A computed minibinder for a DUF4440 domain-containing protein, told one mutant at a time

The surface covered by this binder combines a greasy patch with a polar, charged edge. On the target, a DUF4440 domain-containing protein from Pseudomonadota, Phe78 and Ala81 lie on a helix and lead into a loop running through Arg82, Pro83, Thr84 and Gln85. Beside them, Asn66 sits in a loop that enters a strand at Glu67 and Asn68. The structures and the binding outcomes described here all came from a structure prediction model, not from experiments.

Target, possibly one domain of a longer protein: MSEVRTTQPETIHPTNIQCGDINQSTIIEEVRAAFNQYEQALMKNDLEALDRFFWADSRVIRFGANENLYGIEAIRAFRQARPTQGLARTLRETHITAFGQNFAIATTEFLRPGQPIGRQTQVWVCLAEGWRIVSAHVSALPSAMAEV

The binder is a 93-residue helical minibinder. Its third helix supplies most of the contacts: in the starting model, Tyr65 lay against the target's Phe78, Ala81, Arg82 and Pro83, while Lys69 packed on Asn66 and formed a salt bridge with Glu67. Phe72 and Phe73 covered the same edge, and the loop before the helix reached Thr84 and Ala81 through the binder's Glu55 and Ile57.

Starting binder: MTFEEKLQQFADLIEEIAAAVEQATDELFKQQLQYLLNEAEDVYNEIAAAYEAGEPISEEAAKFYIEIKRRFFEEMFEQLIEEYRARMRRRNQ

Predicted starting complex, target first:
Amino acid sequence: MSEVRTTQPETIHPTNIQCGDINQSTIIEEVRAAFNQYEQALMKNDLEALDRFFWADSRVIRFGANENLYGIEAIRAFRQARPTQGLARTLRETHITAFGQNFAIATTEFLRPGQPIGRQTQVWVCLAEGWRIVSAHVSALPSAMAEV
Amino acid sequence: MTFEEKLQQFADLIEEIAAAVEQATDELFKQQLQYLLNEAEDVYNEIAAAYEAGEPISEEAAKFYIEIKRRFFEEMFEQLIEEYRARMRRRNQ
């Protein structure tokens, strides 16, 4: 007979994610569809569609390679101001992981001619209005320095 | 403030970083500054090219875009300087 814990238990919630609730195929398909629709909107600079995929709240945050955007108003202003040339990109190593039916993380690498390899993480949540990005992070590998 | 004046503020920051690169004697600090300078110049040139091409954006949106980028590079520049100074203090102790 062994004591596992004697002082303080771990916080355990009645709705803990179970192993079978990770990467349910229908949820992965939903998130991939939203992810692909967002990517198509980006390629076309469809500002209305791009806005719909972001959580319309002051708490949403997008970190880009050269900017930090806090809240939906900053994200909207950035999208309206962003030059439209050079938005096209090729994705690779796109991975989606879902936990339960309303939370997912999408990560990808992206390539643009003449630029360092980019990486993007998006946190997706299924809200009342559908799947929305609630947090996004973009970074670049410093491979441009190696080419000098 | 006009778009051109905002763009000049960004150019002024780039000149400050460039001057810091020229003055730096610590190899690591100089390399970090050079990387930041290259990134800032690339962003500046992208904005200038979009403006010359007549991109259809409002003046207010364009000024906001420039300010977001300039502030990011200003904060990074300040951070590199502070990290360098902290390293030099530890080395002198």

Each mutant below was built on the template, meaning the best design so far, and its substitutions were kept only if computed binding went up.

The first mutant had glutamine in place of Met76, on the third helix. Met76 had no steady contact with the target. Computed binding stayed about level, and the template was unchanged. Gln76 made no steady contact either, so swapping a greasy side chain for a polar one here probably mattered little because the position lies away from the interface.

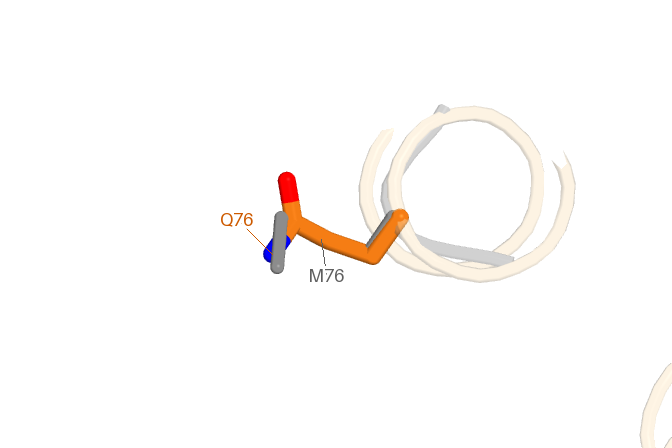
Glutamine in place of Met76, with the old side chain in gray and the new one in orange; no target residue (blue) is close enough to be drawn. Only one of the repeated predictions is pictured each time, with dashes for its possible hydrogen bonds; the text goes by what most predictions agree on, which may be fewer bonds.

The next mutant paired leucine in place of Phe64 with histidine in place of Phe72, both on the third helix. Phe64 had packed on the target's Ala77, and Phe72 on Asn66 and Glu67. Computed binding went down sharply, and neither substitution was kept. The model no longer settled on a reliable placement of the binder, so there were no new contacts to read. Histidine is smaller and more polar than phenylalanine, a possible factor at position 72, but the pair cannot show which change mattered more.

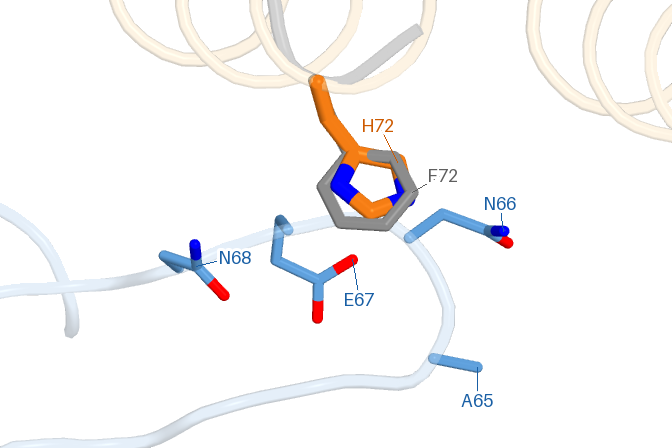
Histidine in place of Phe72, near the target's Ala65, Asn66, Glu67 and Asn68.

Two substitutions followed together: tyrosine in place of Pro56, in the loop before the third helix, and alanine in place of Glu74, farther along that helix. Neither original residue had a steady contact with the target. Computed binding went up by a large margin, and both changes entered the template. Tyr56 now packed on the target's Arg82 and Pro83, and the backbone of neighboring Glu55 hydrogen-bonded to Thr84. Ala74 touched nothing. The new aromatic contact probably contributed to the gain, although the two substitutions were never separated.

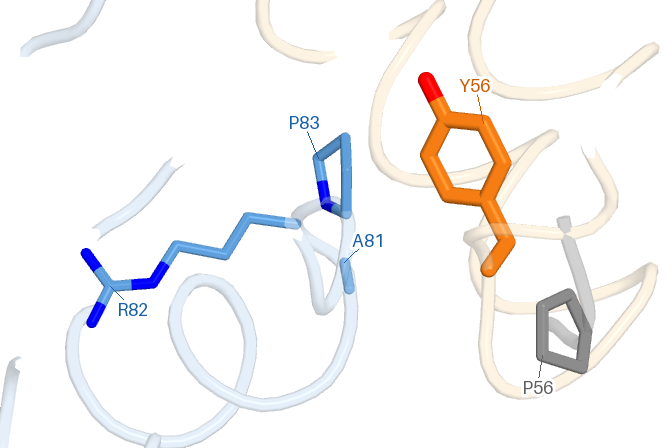
Tyrosine in place of Pro56, with the old binder laid onto the new pose, near the target's Ala81, Arg82 and Pro83.

Another double mutant put lysine in place of Tyr65 and arginine in place of Lys69. In the template, Tyr65 covered the target's Phe78, Ala81, Arg82 and Pro83, and Lys69 held its salt bridge with Glu67 while packing on Asn66. Computed binding fell a long way, and the template stood. No dependable binding pose emerged. A charged lysine is probably a poor substitute for an aromatic ring over Phe78 and Ala81, but the arginine may have done harm too.

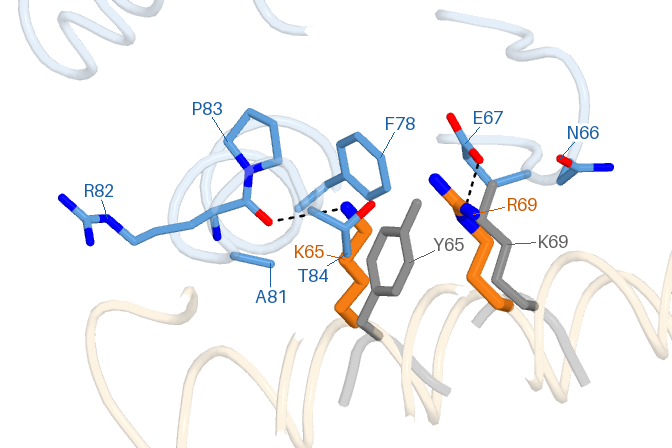
Lysine in place of Tyr65 and arginine in place of Lys69, near the target's Asn66, Glu67, Phe78, Ala81, Arg82, Pro83 and Thr84.

A single substitution came next, aspartate in place of Glu59, near the start of the third helix. Glu59 had no steady contact with the target. Computed binding was essentially unchanged, so the template was too. Asp59 also stayed clear of the target, and the swap kept the negative charge, which fits the flat result.

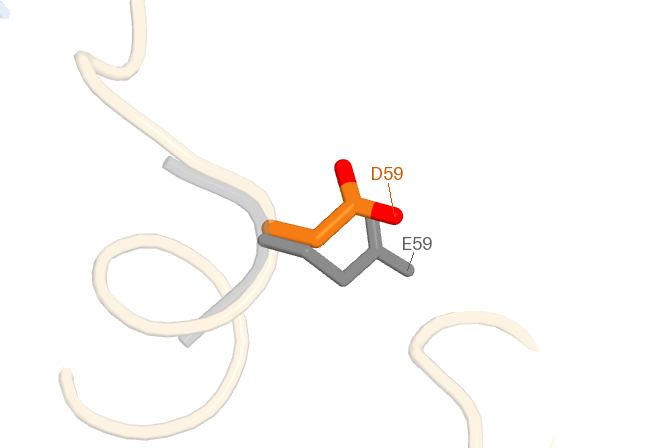
Aspartate in place of Glu59; no target residue is close enough to be drawn.

The following mutant changed Tyr65 alone, with glutamine in its place. Tyr65 still spanned Phe78, Ala81, Arg82 and Pro83 on the target. Computed binding dropped steeply, and the substitution was discarded. Gln65 kept its contacts with Phe78 and Ala81 but lost those with Arg82 and Pro83. Nearby, Tyr56 let go of Arg82 and one of the hydrogen bonds from the Glu55 backbone to Thr84 disappeared, while Phe64 and Ile68 picked up contacts with Phe78 and Glu67, respectively. Glutamine has no aromatic ring, so it probably cannot cover as much of this surface as tyrosine does.

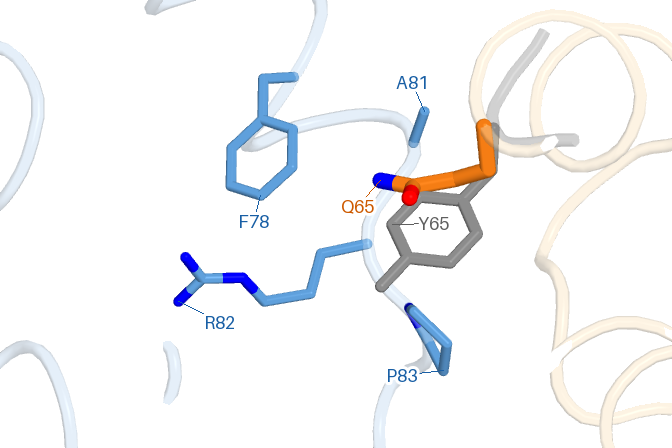
Glutamine in place of Tyr65, near the target's Phe78, Ala81, Arg82 and Pro83.

In the loop, isoleucine then took the place of Glu55. Glu55 packed on the target's Gln85, and its backbone hydrogen-bonded to Thr84. Computed binding hardly moved, and glutamate remained in the template. Ile55 kept the backbone hydrogen bonds and the Gln85 contact, and added one with Pro83. Since the backbone supplies those hydrogen bonds, the side chain is probably freer to vary here.

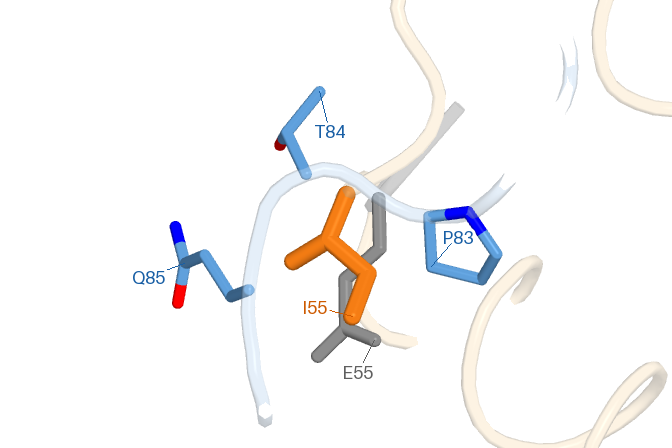
Isoleucine in place of Glu55, near the target's Pro83, Thr84 and Gln85.

At the polar edge, the next mutant had asparagine in place of Lys69, the residue that packed on Asn66 and paired with Glu67. Computed binding went far down, and lysine stayed. The model found no trustworthy pose for this mutant. Asparagine carries no charge, so it cannot form the salt bridge with Glu67, which is the likeliest reason for the fall.

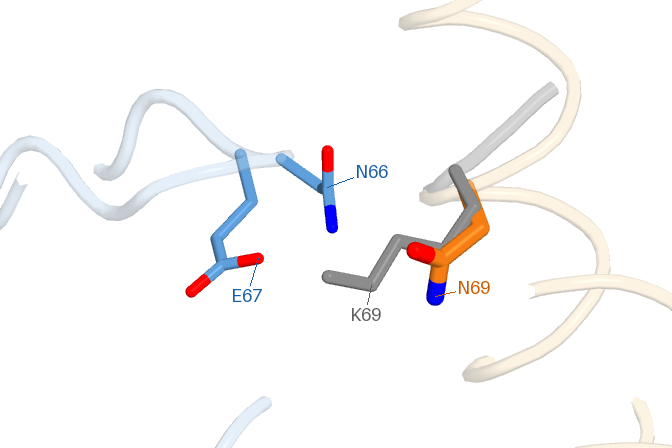
Asparagine in place of Lys69, near the target's Asn66 and Glu67.

Four substitutions were then made at once: glutamate in place of Asp12 on the first helix, and valine in place of Met76, leucine in place of Phe77 and serine in place of Glu83 on the third. None of the four original residues had a steady contact with the target. Computed binding went up, and all four joined the template. The new residues did not touch the target either. The contacts therefore do not explain the gain, and it cannot be assigned to any one of the four.

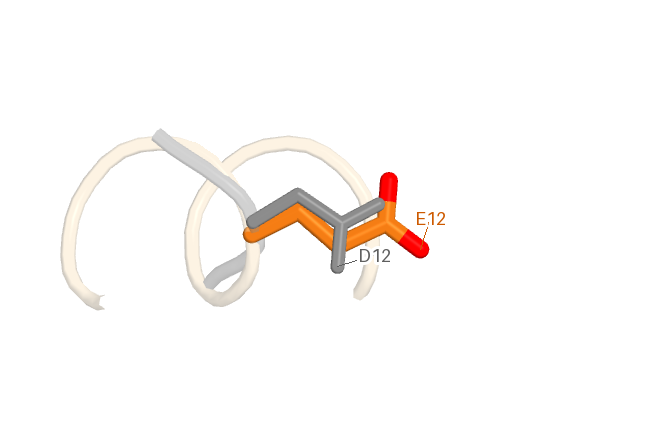
Glutamate in place of Asp12; no target residue is close enough to be drawn.

The next mutant had alanine in place of Phe64, which in the current template packed on the target's Ala77 and Ala81. Computed binding went up again, and the template took the alanine. Ala64 made only slight contact with Ala81, while Phe72 gained a contact with Asn68. A smaller side chain at position 64 may let the rest of the helix sit better against the target.

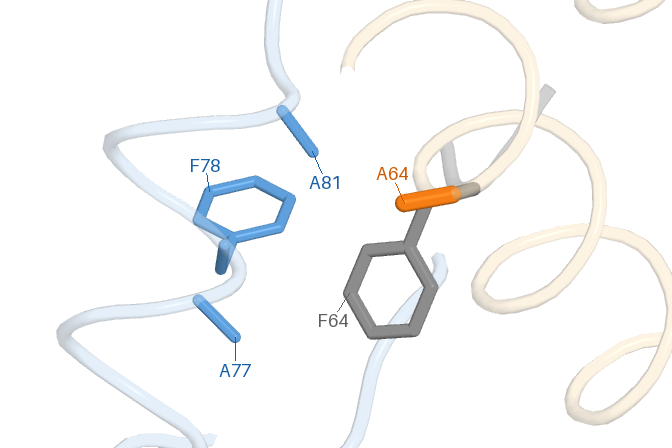
Alanine in place of Phe64, near the target's Ala77, Phe78 and Ala81.

A double mutant placed lysine at Val43, on the second helix, and glutamate at Phe72. Val43 only grazed the target's Asn66, whereas Phe72 packed on Asn66, Glu67 and Asn68. Computed binding collapsed, and the template was kept. No reliable pose was left to examine. Glutamate at 72 would put a negative charge beside the target's Glu67, a plausible cause, though the lysine at 43 was not tested separately.

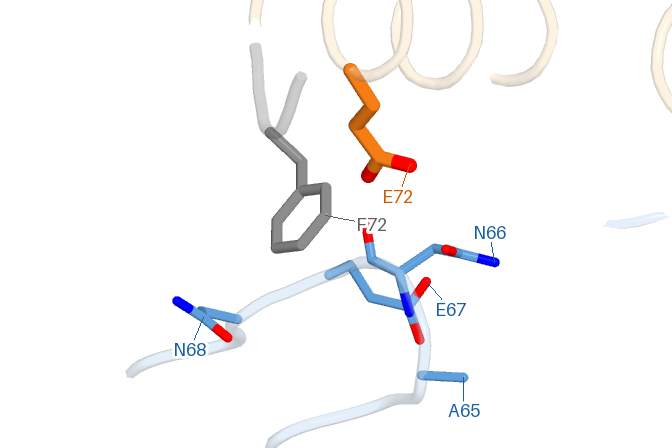
Glutamate in place of Phe72, near the target's Ala65, Asn66, Glu67 and Asn68.

Arginine in place of Lys69 was then tried by itself, again replacing the lysine that packed on Asn66 and paired with Glu67. Computed binding went down by a wide margin, and lysine held its place. Arg69 preserved the salt bridge and hydrogen-bonded to the backbone of Asn66, but no longer packed on that residue. Positive charge alone seems not to be enough; arginine's larger end group probably suits this spot less well.

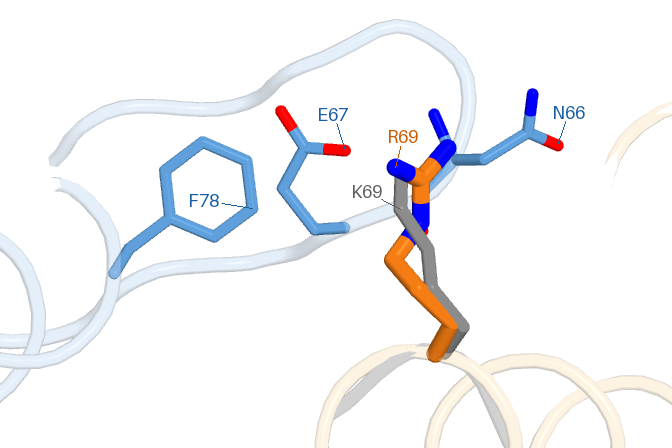
Arginine in place of Lys69, near the target's Asn66, Glu67 and Phe78.

Another mutant combined phenylalanine in place of Glu55, leucine in place of Ala64, isoleucine in place of Phe72 and tyrosine in place of Phe73. Glu55 had its familiar contacts with Thr84 and Gln85, and Phe72 those with Asn66, Glu67 and Asn68; Ala64 lightly touched Ala81, and Phe73 packed on Asn66. Computed binding was much lower, and nothing was carried forward. Phe55 kept the loop contacts and Leu64 packed on Ala77 and Ala81, but Ile72 reached only Glu67 and Tyr73 had no steady contact. Ala50 and Ile68 also came away from Pro83 and Phe78, respectively. The weakened hold on the Asn66 edge is a reasonable suspect, but the four effects cannot be untangled.

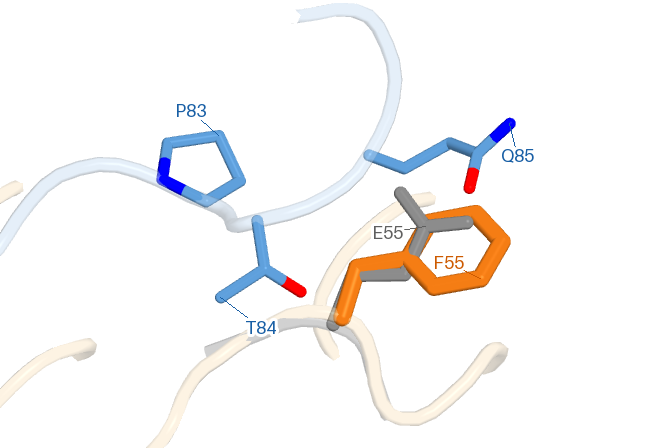
Phenylalanine in place of Glu55, near the target's Pro83, Thr84 and Gln85.

Four neighboring changes came next: glutamine in place of Tyr56, phenylalanine in place of Ala61, methionine in place of Ala62 and valine in place of Ala64. Tyr56 packed on Arg82 and Pro83, Ala61 packed on the target's Ala81, and Ala62 and Ala64 touched Ala81 lightly. Computed binding plunged, leaving the template as it was. The binder had no confident placement. Three larger side chains facing Ala81 may simply have crowded it, while the loss of Tyr56 could have added to the damage.

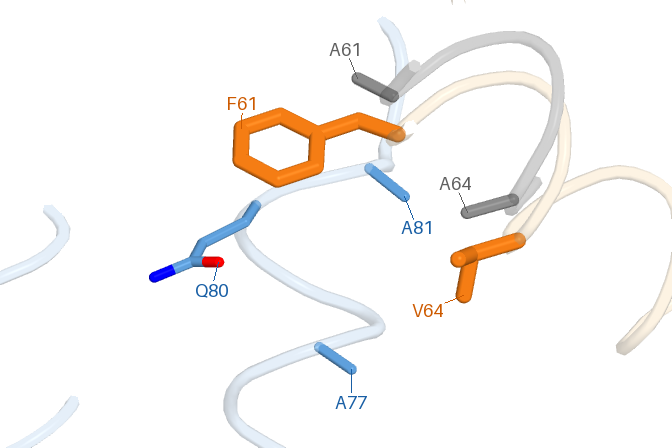
Phenylalanine in place of Ala61 and valine in place of Ala64, near the target's Ala77, Gln80 and Ala81.

The same helix was changed again, with tyrosine in place of Ala61, valine in place of Ala64, valine in place of Tyr65 and lysine in place of Phe72. Between them, the original residues covered the target from Ala81, Phe78, Arg82 and Pro83 across to Asn66, Glu67 and Asn68. Computed binding again fell heavily, and the template did not change. The predicted complex gave no pose worth interpreting. Two broad aromatic contacts, Tyr65 and Phe72, were removed together, which probably hurt, but the separate contributions remain unknown.

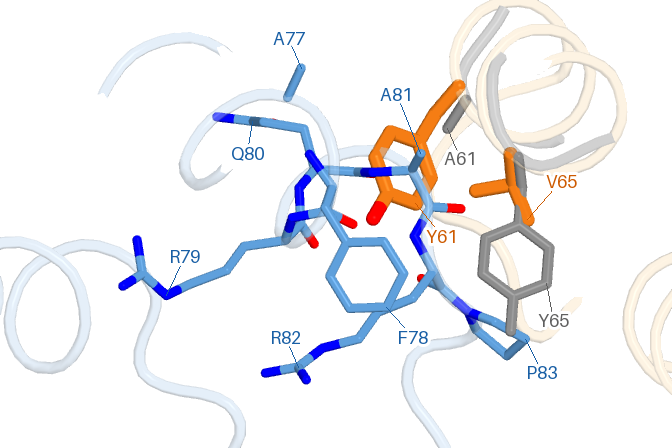
Tyrosine in place of Ala61 and valine in place of Tyr65, with the mutant laid onto the earlier design's pose, near the target's Ala77, Phe78, Arg79, Gln80, Ala81, Arg82 and Pro83.

One more mutant put tyrosine in place of Ala64, which made only light contact with Ala81. Computed binding went down, clearly but less severely than in the preceding mutant, and alanine was retained. Tyr64 packed on both Ala77 and Ala81, yet Phe72 lost its contact with Asn68. The extra local contact probably did not repay the cost of fitting a bulky side chain here.

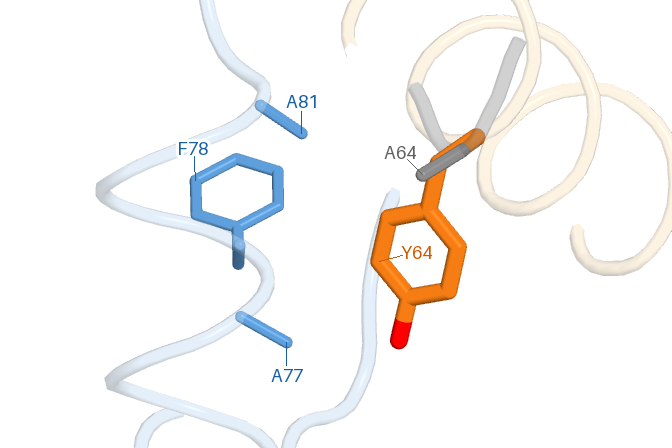
Tyrosine in place of Ala64, near the target's Ala77, Phe78 and Ala81.

The best design overall was therefore the template carrying Glu12, Tyr56, Ala64, Ala74, Val76, Leu77 and Ser83, with computed binding far above that of the starting binder.

Final binder: MTFEEKLQQFAELIEEIAAAVEQATDELFKQQLQYLLNEAEDVYNEIAAAYEAGEYISEEAAKAYIEIKRRFFAEVLEQLIESYRARMRRRNQ

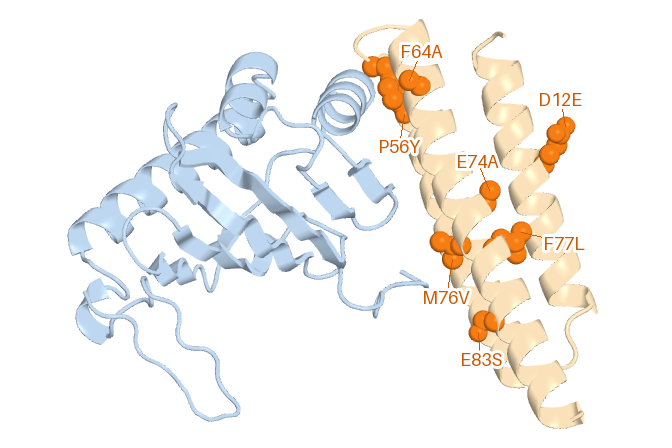
The whole final complex, with the target in pale blue, the binder in pale orange and the side chains that differ from the start shown as orange spheres.

For this target, the predictions favor a binder that covers the patch from Phe78 to Pro83 with aromatic side chains and meets Glu67 with a lysine. Tyr65 is the clearest aromatic anchor, since glutamine alone was much worse there. Tyr56 appears to help over Arg82 and Pro83, though it was only ever changed alongside other residues. Lys69 is the firmest polar requirement: asparagine and arginine each failed to replace it in the model. Phe72 looks valuable against Asn66, Glu67 and Asn68, but all its replacements came in combinations. Position 64, facing Ala81, favors a small alanine over phenylalanine or tyrosine, and bulk at 61 is a risk not tested in isolation. At position 55, the backbone contact with Thr84 seems to matter more than the side chain, as isoleucine did about as well as glutamate. The things to avoid are losing the ring at 65, replacing the lysine at 69, and assuming that a larger side chain with more contacts must raise predicted binding.